# Redesigning an antibody against a bacterial DUF952 protein

Our target was a bacterial DUF952 domain-containing protein: MLIYKILRADEWAALQSSGETAGAPIDVSDGFVHFSTAEQVRETAAKHFAGADGLLLLAFDANALGEALKWEVSRGGALFPHLYAPLRLADVLWHKVLPFENGAHEFPDDL

We started from this antibody Fv, numbered sequentially along each chain: VH: QVQLVQSGAEVKKPGASVKVSCKGSGYTFTERLLHWVRQAPGQRLEWIGEIIIRYGNTKYNQKFKGRVTLTVDISASTAYMELSSLRSEDTAVYYCARKLADYSDDDIKMIWGQGTLVTVSS VL: DVVMTQSPLSLPVTPGEPASISCRSSQSHLLGGLGTLINWYLQKPGQSPQLLIYGVSDRASGVPDRFSGSGSGTDFTLKISRVEAEDVGVYYCMQKDIYSTTFGQGTKVEIK

A model of the two together, with the target as the first chain:
């Protein structure tokens, strides 16, 4: 099962340079790395990244993250994937530019 | 109403231990990171450590490592900070604090306990 | 270990005028605060601290828009566009990373 992280360009560059990160500032604040499912990620972009340029969409295999990945109730009563470990470059399956066009971010069609 | 209510003031002698409690109400106790911070008279805020309430994972300020223990009793909705081998320099107001909502919600808000004065004197 | 240095340590202000508080971190950080959280807190007299700004620039719930945060790298700033009497207290910057949380010395803001 794929899960997704949206990073800003400088966050992505730093992850590439360091090999791991505690995440975005909100992840550090909460004590776990926030992810979204395919069904959640567009709303995540709309709520927290509206109008933002230079975004990267990163894909991860939820099963490969192991027991540190917890599915917890959050927005709208839905389960969201939360990683209680550093985000690691080695776990990224792929990354894609996430452009902002026509009032929304353009996601790959096959999420 | 969402609250963190701490145990009352304590007076201790050097070498003793103190255990401060922090009881949560009005929200789901297990959902967020809980921080412990102290403030000596006239001094800056000082981070003691933090605990992930649901799973018990802890991180400590290296200054206190070996003297501080953070625990939770989920059934009582209560977190504890225990500081051992007390010194006069440990005289401070001790606070617990947590977030009420995470990134997946609209707003970020923190609540703080009322503080617990611990006085260490011979 | 990270050291956070605030300037000024005391800031007398006139109501209605702007105020600015600086915070410098002793350690070089990645641009955009990756893996690092920068927060600002206000401790009013006799009260527990309250969160004003998280993640360099985001206002916490209920914080008036006269408060703004900015910065990158090692240098961060809290600005109050028009100081009000209720803004008196001690302002703290805070840096959190994967290992630790460190507060600045505090800036005491008072009405002159």
């Amino acid at each position: 099962m794929l899960i997704y992280k949206i990073l800003r360009a400088d966050e992505w560059a730093a992850l590439q340079s360091s090999g791991e990160t505690a995440g975005a500032p909100i992840d550090v604040s909460d004590g776990f790395v926030h992810f979204s499912t395919a069904e959640q990620v567009r709303e995540t972009a709309a709520k927290h990244f509206a109008g933002a340029d230079g975004l990267l969409l990163l894909a991860f295999d939820a099963n490969a993250l192991g027991e540190a990945l917890k599915w917890e109730v959050s927005r709208g009563g839905a389960l969201f994937p939360h990683l209680y470990a550093p985000l690691r470059l080695a776990d990224v399956l792929w990354h894609k530019v996430l452009p902002f066009e026509n009032g929304a971010h353009e996601f790959p069609d096959d999420l | 109403q969402v609250q963190l209510v701490q145990s009352g003031a304590e007076v201790k002698k050097p070498g003793a231990s103190v255990k401060v409690s922090c009881k949560g109400s009005g929200y789901t106790f297990t959902e967020r990171l809980l921080h412990w911070v102290r403030q000596a008279p006239g001094q800056r805020l000082e981070w003691i450590g933090e605990i992930i309430i649901r799973y018990g994972n802890t991180k400590y300020n290296q200054k206190f490592k070996g003297r501080v223990t953070l625990t939770v009793d989920i059934s009582a909705s209560t977190a504890y900070m225990e500081l051992s081998s007390l010194r006069s320099e440990d005289t401070a107001v001790y606070y617990c604090a947590r977030k009420l909502a995470d990134y997946s919600d609209d707003d970020i808000k923190m609540i703080w306990g009322q503080g617990t004065l611990v006085t260490v004197s011979s | 270990d990270v050291v956070m240095t605030q300037s000024p340590l005391s800031l007398p202000v006139t109501p209605g005028e702007p105020a600015s508080i600086s915070c410098r971190s002793s350690q070089s950080h990645l641009l955009g605060g990756l893996g690092t959280l920068i927060n600002w807190y206000l401790q009013k007299p006799g009260q527990s601290p309250q969160l004003l700004i998280y993640g360099v620039s985001d206002r916490a719930s209920g914080v008036p828009d006269r408060f703004s945060g900015s910065g990158s790298g090692t240098d961060f700033t809290l600005k109050i566009s028009r100081v009000e009497a209720e803004d008196v207290g001690v302002y703290y910057c805070m840096q959190k990373d994967i290992y630790s949380t460190t507060f600045g010395q505090g800036t005491k803001v008072e009405i002159k």

Every structure and binding outcome here was computed, not measured.

## Step 1

We began with heavy-chain I to N at position 52, plus light-chain G to L at 32, L to G at 34 and V to D at 56. I52 had rested against target Y84 and L34 had grazed target T21; the others had no steady partner.

Together, these substitutions severely compromised predicted affinity. No reliable pose emerged, so we could not single out a cause.

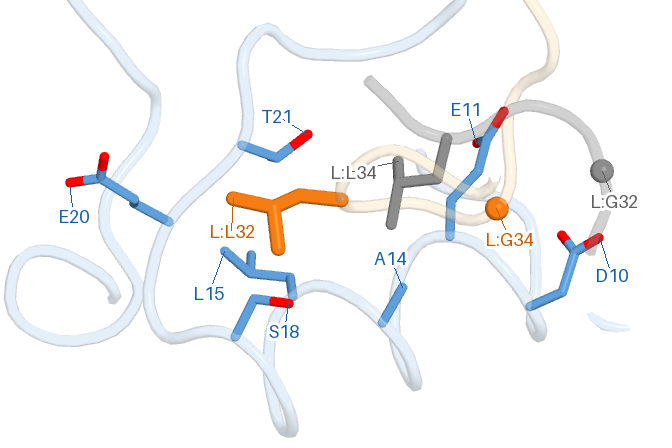
Light-chain G to L at 32 and L to G at 34, overlaid on the earlier pose near target E11, A14 and T21, with old side chains gray, new ones orange and target residues blue. Dashes in these pictures mark polar contacts in a single prediction; a bond that most other predictions lack is treated as absent in the text.

## Step 2

Next came heavy-chain D to N at position 102, with light-chain L to Y at 34, T to W at 36 and K to Q at 96. D102 had hydrogen-bonded to target S74, and K96 had leaned on target V28. L34 had brushed target T21, and T36 target P25 and V28.

With these installed, we had a far inferior predicted binder, with no dependable pose. Perhaps the new aromatic rings crowded the interface.

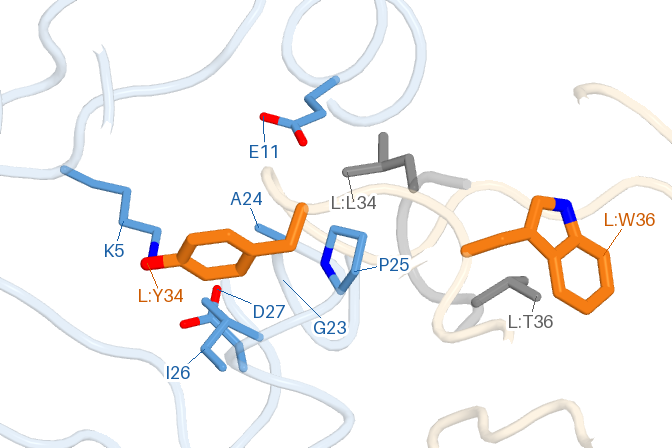
Light-chain L to Y at 34 and T to W at 36, overlaid near target E11, G23 and P25.

## Step 3

Heavy-chain D to A at position 102 replaced the partner of target S74, while light-chain G to Y at 32 changed a residue without lasting contacts.

When these entered the baseline, our best design so far, modelled binding weakened sharply. The pose was uncertain, although losing the hydrogen bond may have mattered.

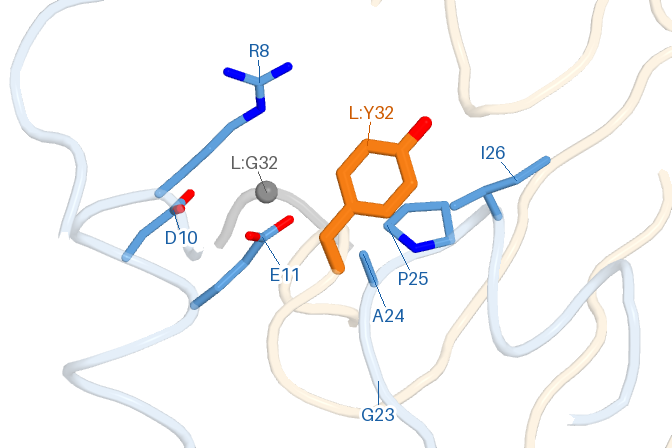
Light-chain G to Y at 32, overlaid near target D10, E11 and P25.

## Step 4

This step combined heavy-chain Y to F at position 55, Y to R at 103 and S to Q at 104 with light-chain G to H at the unengaged position 32. Y55 had contacted target K70, E72 and Y84, and Y103 target I26, H34 and H48. S104 had skimmed target K47, H48 and R75.

Next to the baseline, this variant was predicted to bind far worse, and could not be placed reliably. One possible cost was the hydroxyl that had bonded to target E72.

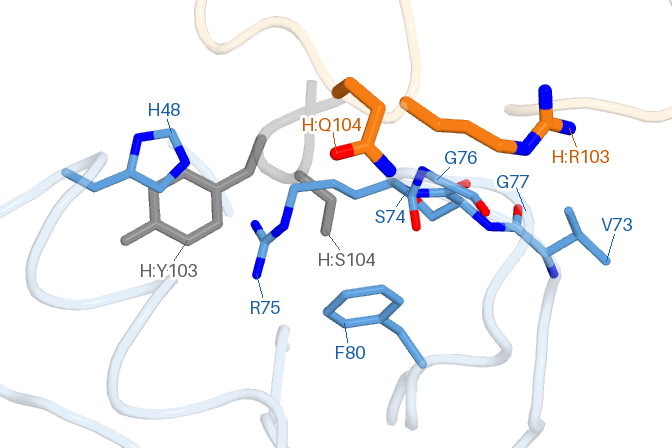
Heavy-chain Y to R at 103 and S to Q at 104, overlaid near target H48, S74 and R75.

## Step 5

Then came light-chain I to M at position 98, where isoleucine had sat against target A22.

This substitution greatly improved predicted affinity, giving us a new baseline. Methionine kept target A22 and reached P86, plausibly because it is longer and more flexible. Light-chain L34 also settled against target L15, T21 and G23, although heavy-chain Y103 left target H34.

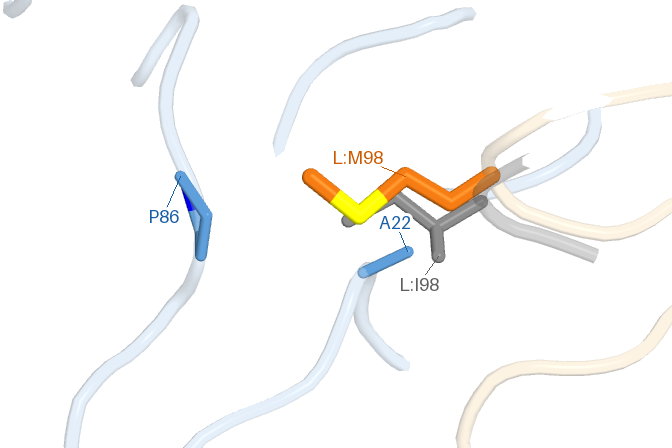
Light-chain I to M at 98, with target A22 and P86.

## Step 6

Heavy-chain S to D at position 104 changed a serine that by then had no steady contact.

With aspartate installed, the binder proved far inferior in the prediction. D104 hydrogen-bonded to target H34, but the pose shifted, breaking hydrogen bonds from heavy-chain Y55 and light-chain G35. Heavy-chain D102 also approached the similarly negative target D30. In this loop, those costs apparently outweighed the gain.

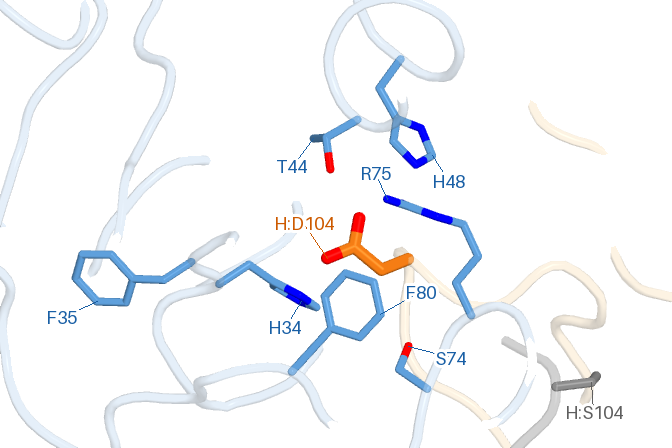
Heavy-chain S to D at 104 in the new pose, near target H34, H48 and S74.

## Step 7

Heavy-chain L to M at position 33 accompanied light-chain G to A at 33, D to L at 97 and M to D at 98. L33 had packed against target D30 and G31, and M98 against target A22 and P86. G33 had grazed target G23 and P25, and D97 target V28.

When these were introduced, computed binding weakened greatly, leaving no trustworthy pose. Putting a charge in methionine's nonpolar contact was one plausible cause.

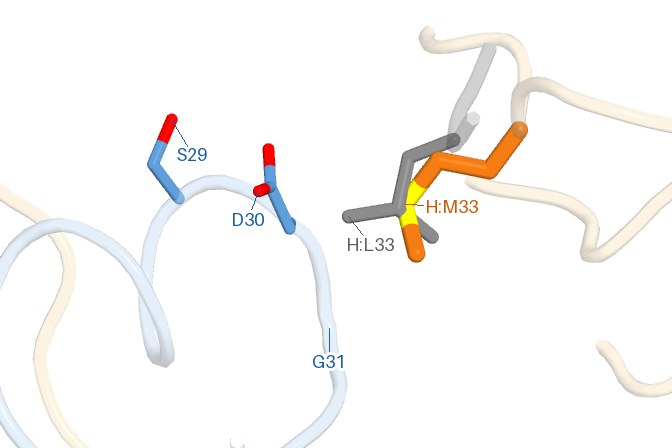
Heavy-chain L to M at 33, overlaid near target S29, D30 and G31.

## Step 8

Here we had heavy-chain R to L at position 32 and light-chain G to N at 35. R32 had formed a salt bridge with target D30, while G35's backbone had hydrogen-bonded to target T21 and G23.

Against the baseline, the pair was expected to bind far worse, and its pose was unresolved. Leucine could not form that bridge, and asparagine may have strained a backbone suited to glycine.

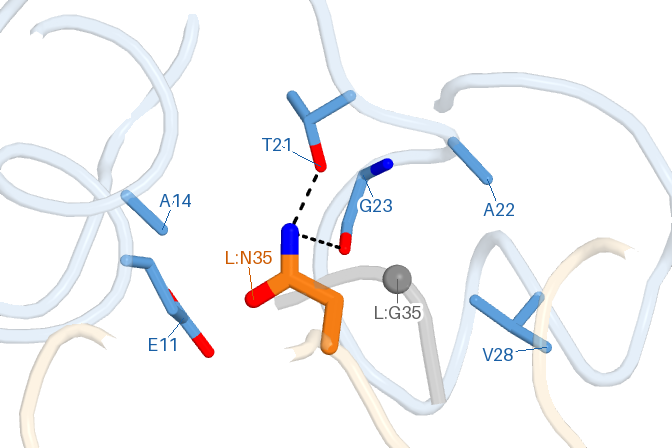
Light-chain G to N at 35, near target T21, A22 and G23.

## Step 9

Heavy-chain Y to P at position 103, S to D at 104 and D to P at 106 arrived with light-chain T to V at 36. Y103 had only brushed target S74, and T36 target P25 and V28; the others had no stable contacts.

Together they improved predicted affinity and became the baseline. D104 hydrogen-bonded to target H34, S74 and H82, and made backbone hydrogen bonds with target H48, S74 and R75. P103 met target F32, P106 met target K47 and H48, and V36 stayed peripheral.

Why did aspartate fare differently this time? Perhaps the rigid prolines aimed its carboxylate at those histidine and serine donors, though no substitution could take sole credit.

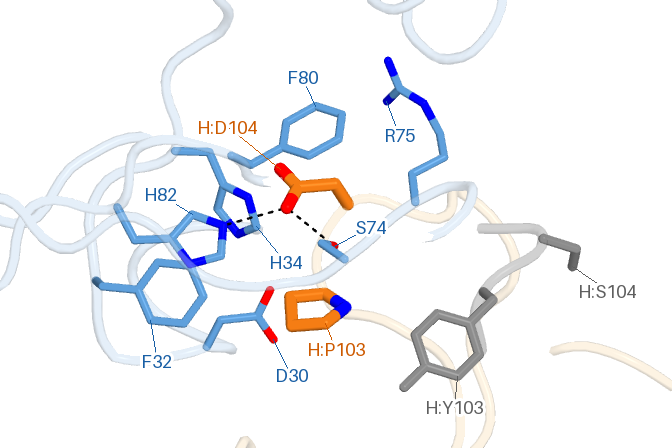
Heavy-chain S to D at 104 and Y to P at 103 in the new pose, near target F32, H34, S74 and H82.

## Step 10

We moved to heavy-chain L to W at position 33, D to G at 105 and P to M at 106, plus light-chain G to A at 33. L33 had rested on target D30, and P106 on target K47 and H48. D105 had skimmed target H48 and R75, and G33 target P25.

With these in place, the modelled binder was far inferior. W33 hydrogen-bonded to the backbone of target G31 and A33 packed against target P25, but M106 hardly reached target H48. Losing proline while adding glycine may have loosened the loop.

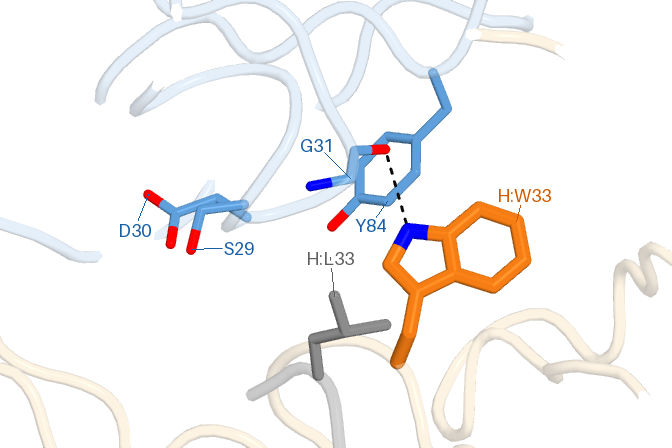
Heavy-chain L to W at 33, near target D30, G31 and Y84.

## Step 11

Light-chain G to L at position 32 and L to G at 34 returned as a pair. G32 had grazed target D10 and E11, while L34 had nestled among target E11, A14, L15, T21 and G23.

When they entered the baseline, predicted binding weakened. L32 found no steady partner and G34 made only glancing contacts, suggesting that this patch needed leucine's bulk at position 34.

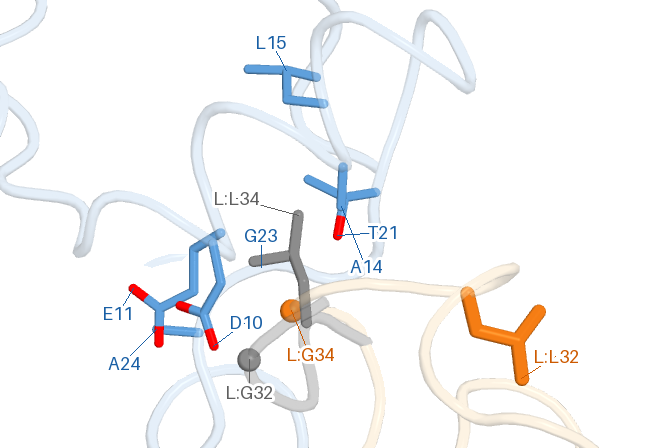
Light-chain L to G at 34 and G to L at 32, near target E11, A14 and L15.

## Step 12

Next were heavy-chain E to Y at position 31 and I to N at 52. E31 had brushed target V73, and I52 had lain against target Y84.

Compared with the baseline, this variant was predicted to bind better, and it was carried forward. Y31 had no steady contact and N52 scarcely touched target Y84, while light-chain Y54 gained a hydrogen bond to target S29. The substituted residues' own contacts did not explain the gain.

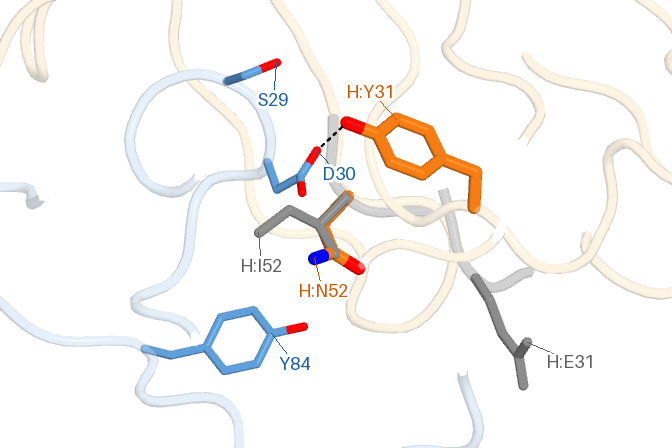
Heavy-chain E to Y at 31 and I to N at 52 in the new pose, with target S29, D30 and Y84.

## Step 13

Heavy-chain P to D at position 103 came with P to L at 106. P103 had packed against target F32 and H82, and P106 against target K47 and H48.

These substitutions compromised computed affinity. D103 engaged target R75 and G76, and L106 reached target I26, H34 and H48. However, heavy-chain D104 lost its backbone hydrogen bond with target S74, consistent with the prolines having shaped the loop.

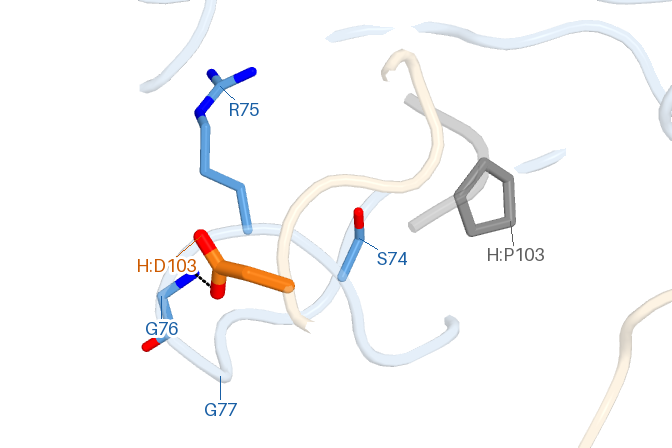
Heavy-chain P to D at 103 in the new pose, near target S74, R75 and G76.

## Step 14

Heavy-chain D to S at position 102 joined P to R at 103. D102 had rested against target S74, and P103 against target F32 and H82.

With both installed, the binder was predicted to be inferior. R103 reached target I26, H34 and H48, while S102 made only faint contacts. Heavy-chain D104 lost hydrogen bonds with target H34, H48 and S74, so arginine probably competed for its site.

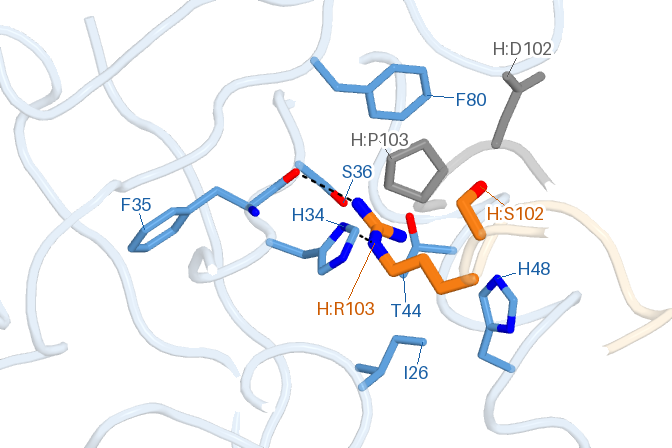
Heavy-chain P to R at 103 and D to S at 102 in the new pose, near target I26, H34 and H48.

## What the predictions favored

The best design came from step 12, with a confident modelled interface and far better predicted binding than the start. It carried heavy-chain Y31, N52, P103, D104 and P106, and light-chain V36 and M98.

Its sequence was: VH: QVQLVQSGAEVKKPGASVKVSCKGSGYTFTYRLLHWVRQAPGQRLEWIGEINIRYGNTKYNQKFKGRVTLTVDISASTAYMELSSLRSEDTAVYYCARKLADPDDPDIKMIWGQGTLVTVSS VL: DVVMTQSPLSLPVTPGEPASISCRSSQSHLLGGLGVLINWYLQKPGQSPQLLIYGVSDRASGVPDRFSGSGSGTDFTLKISRVEAEDVGVYYCMQKDMYSTTFGQGTKVEIK

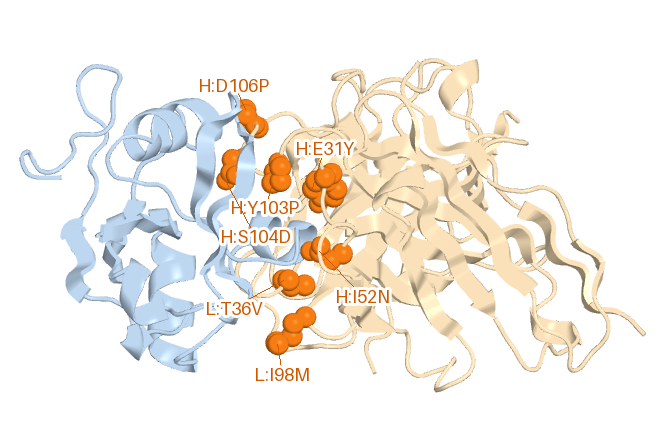
The final complex, with the target pale blue, the binder pale orange and side chains differing from the start as orange spheres.

So what did this target want? In the heavy chain, the predictions favored aspartate at 104, bonding to target H34, S74 and H82, with prolines at 103 and 106. They also retained a positive K99 opposite target D30, and Y55 with its hydroxyl on target E72.

In the light chain, they favored methionine at 98, a bulky nonpolar residue at 34 against target A14 and L15, and glycine at 35 beside target G23. Light-chain L37, Y54 and K96 covered the target helix from P25 to S29.

They disfavored adding heavy-chain D104 alone, or variants that replaced the surrounding prolines or stripped away light-chain L34. New contacts seldom helped predicted binding when they came at the expense of established hydrogen bonds.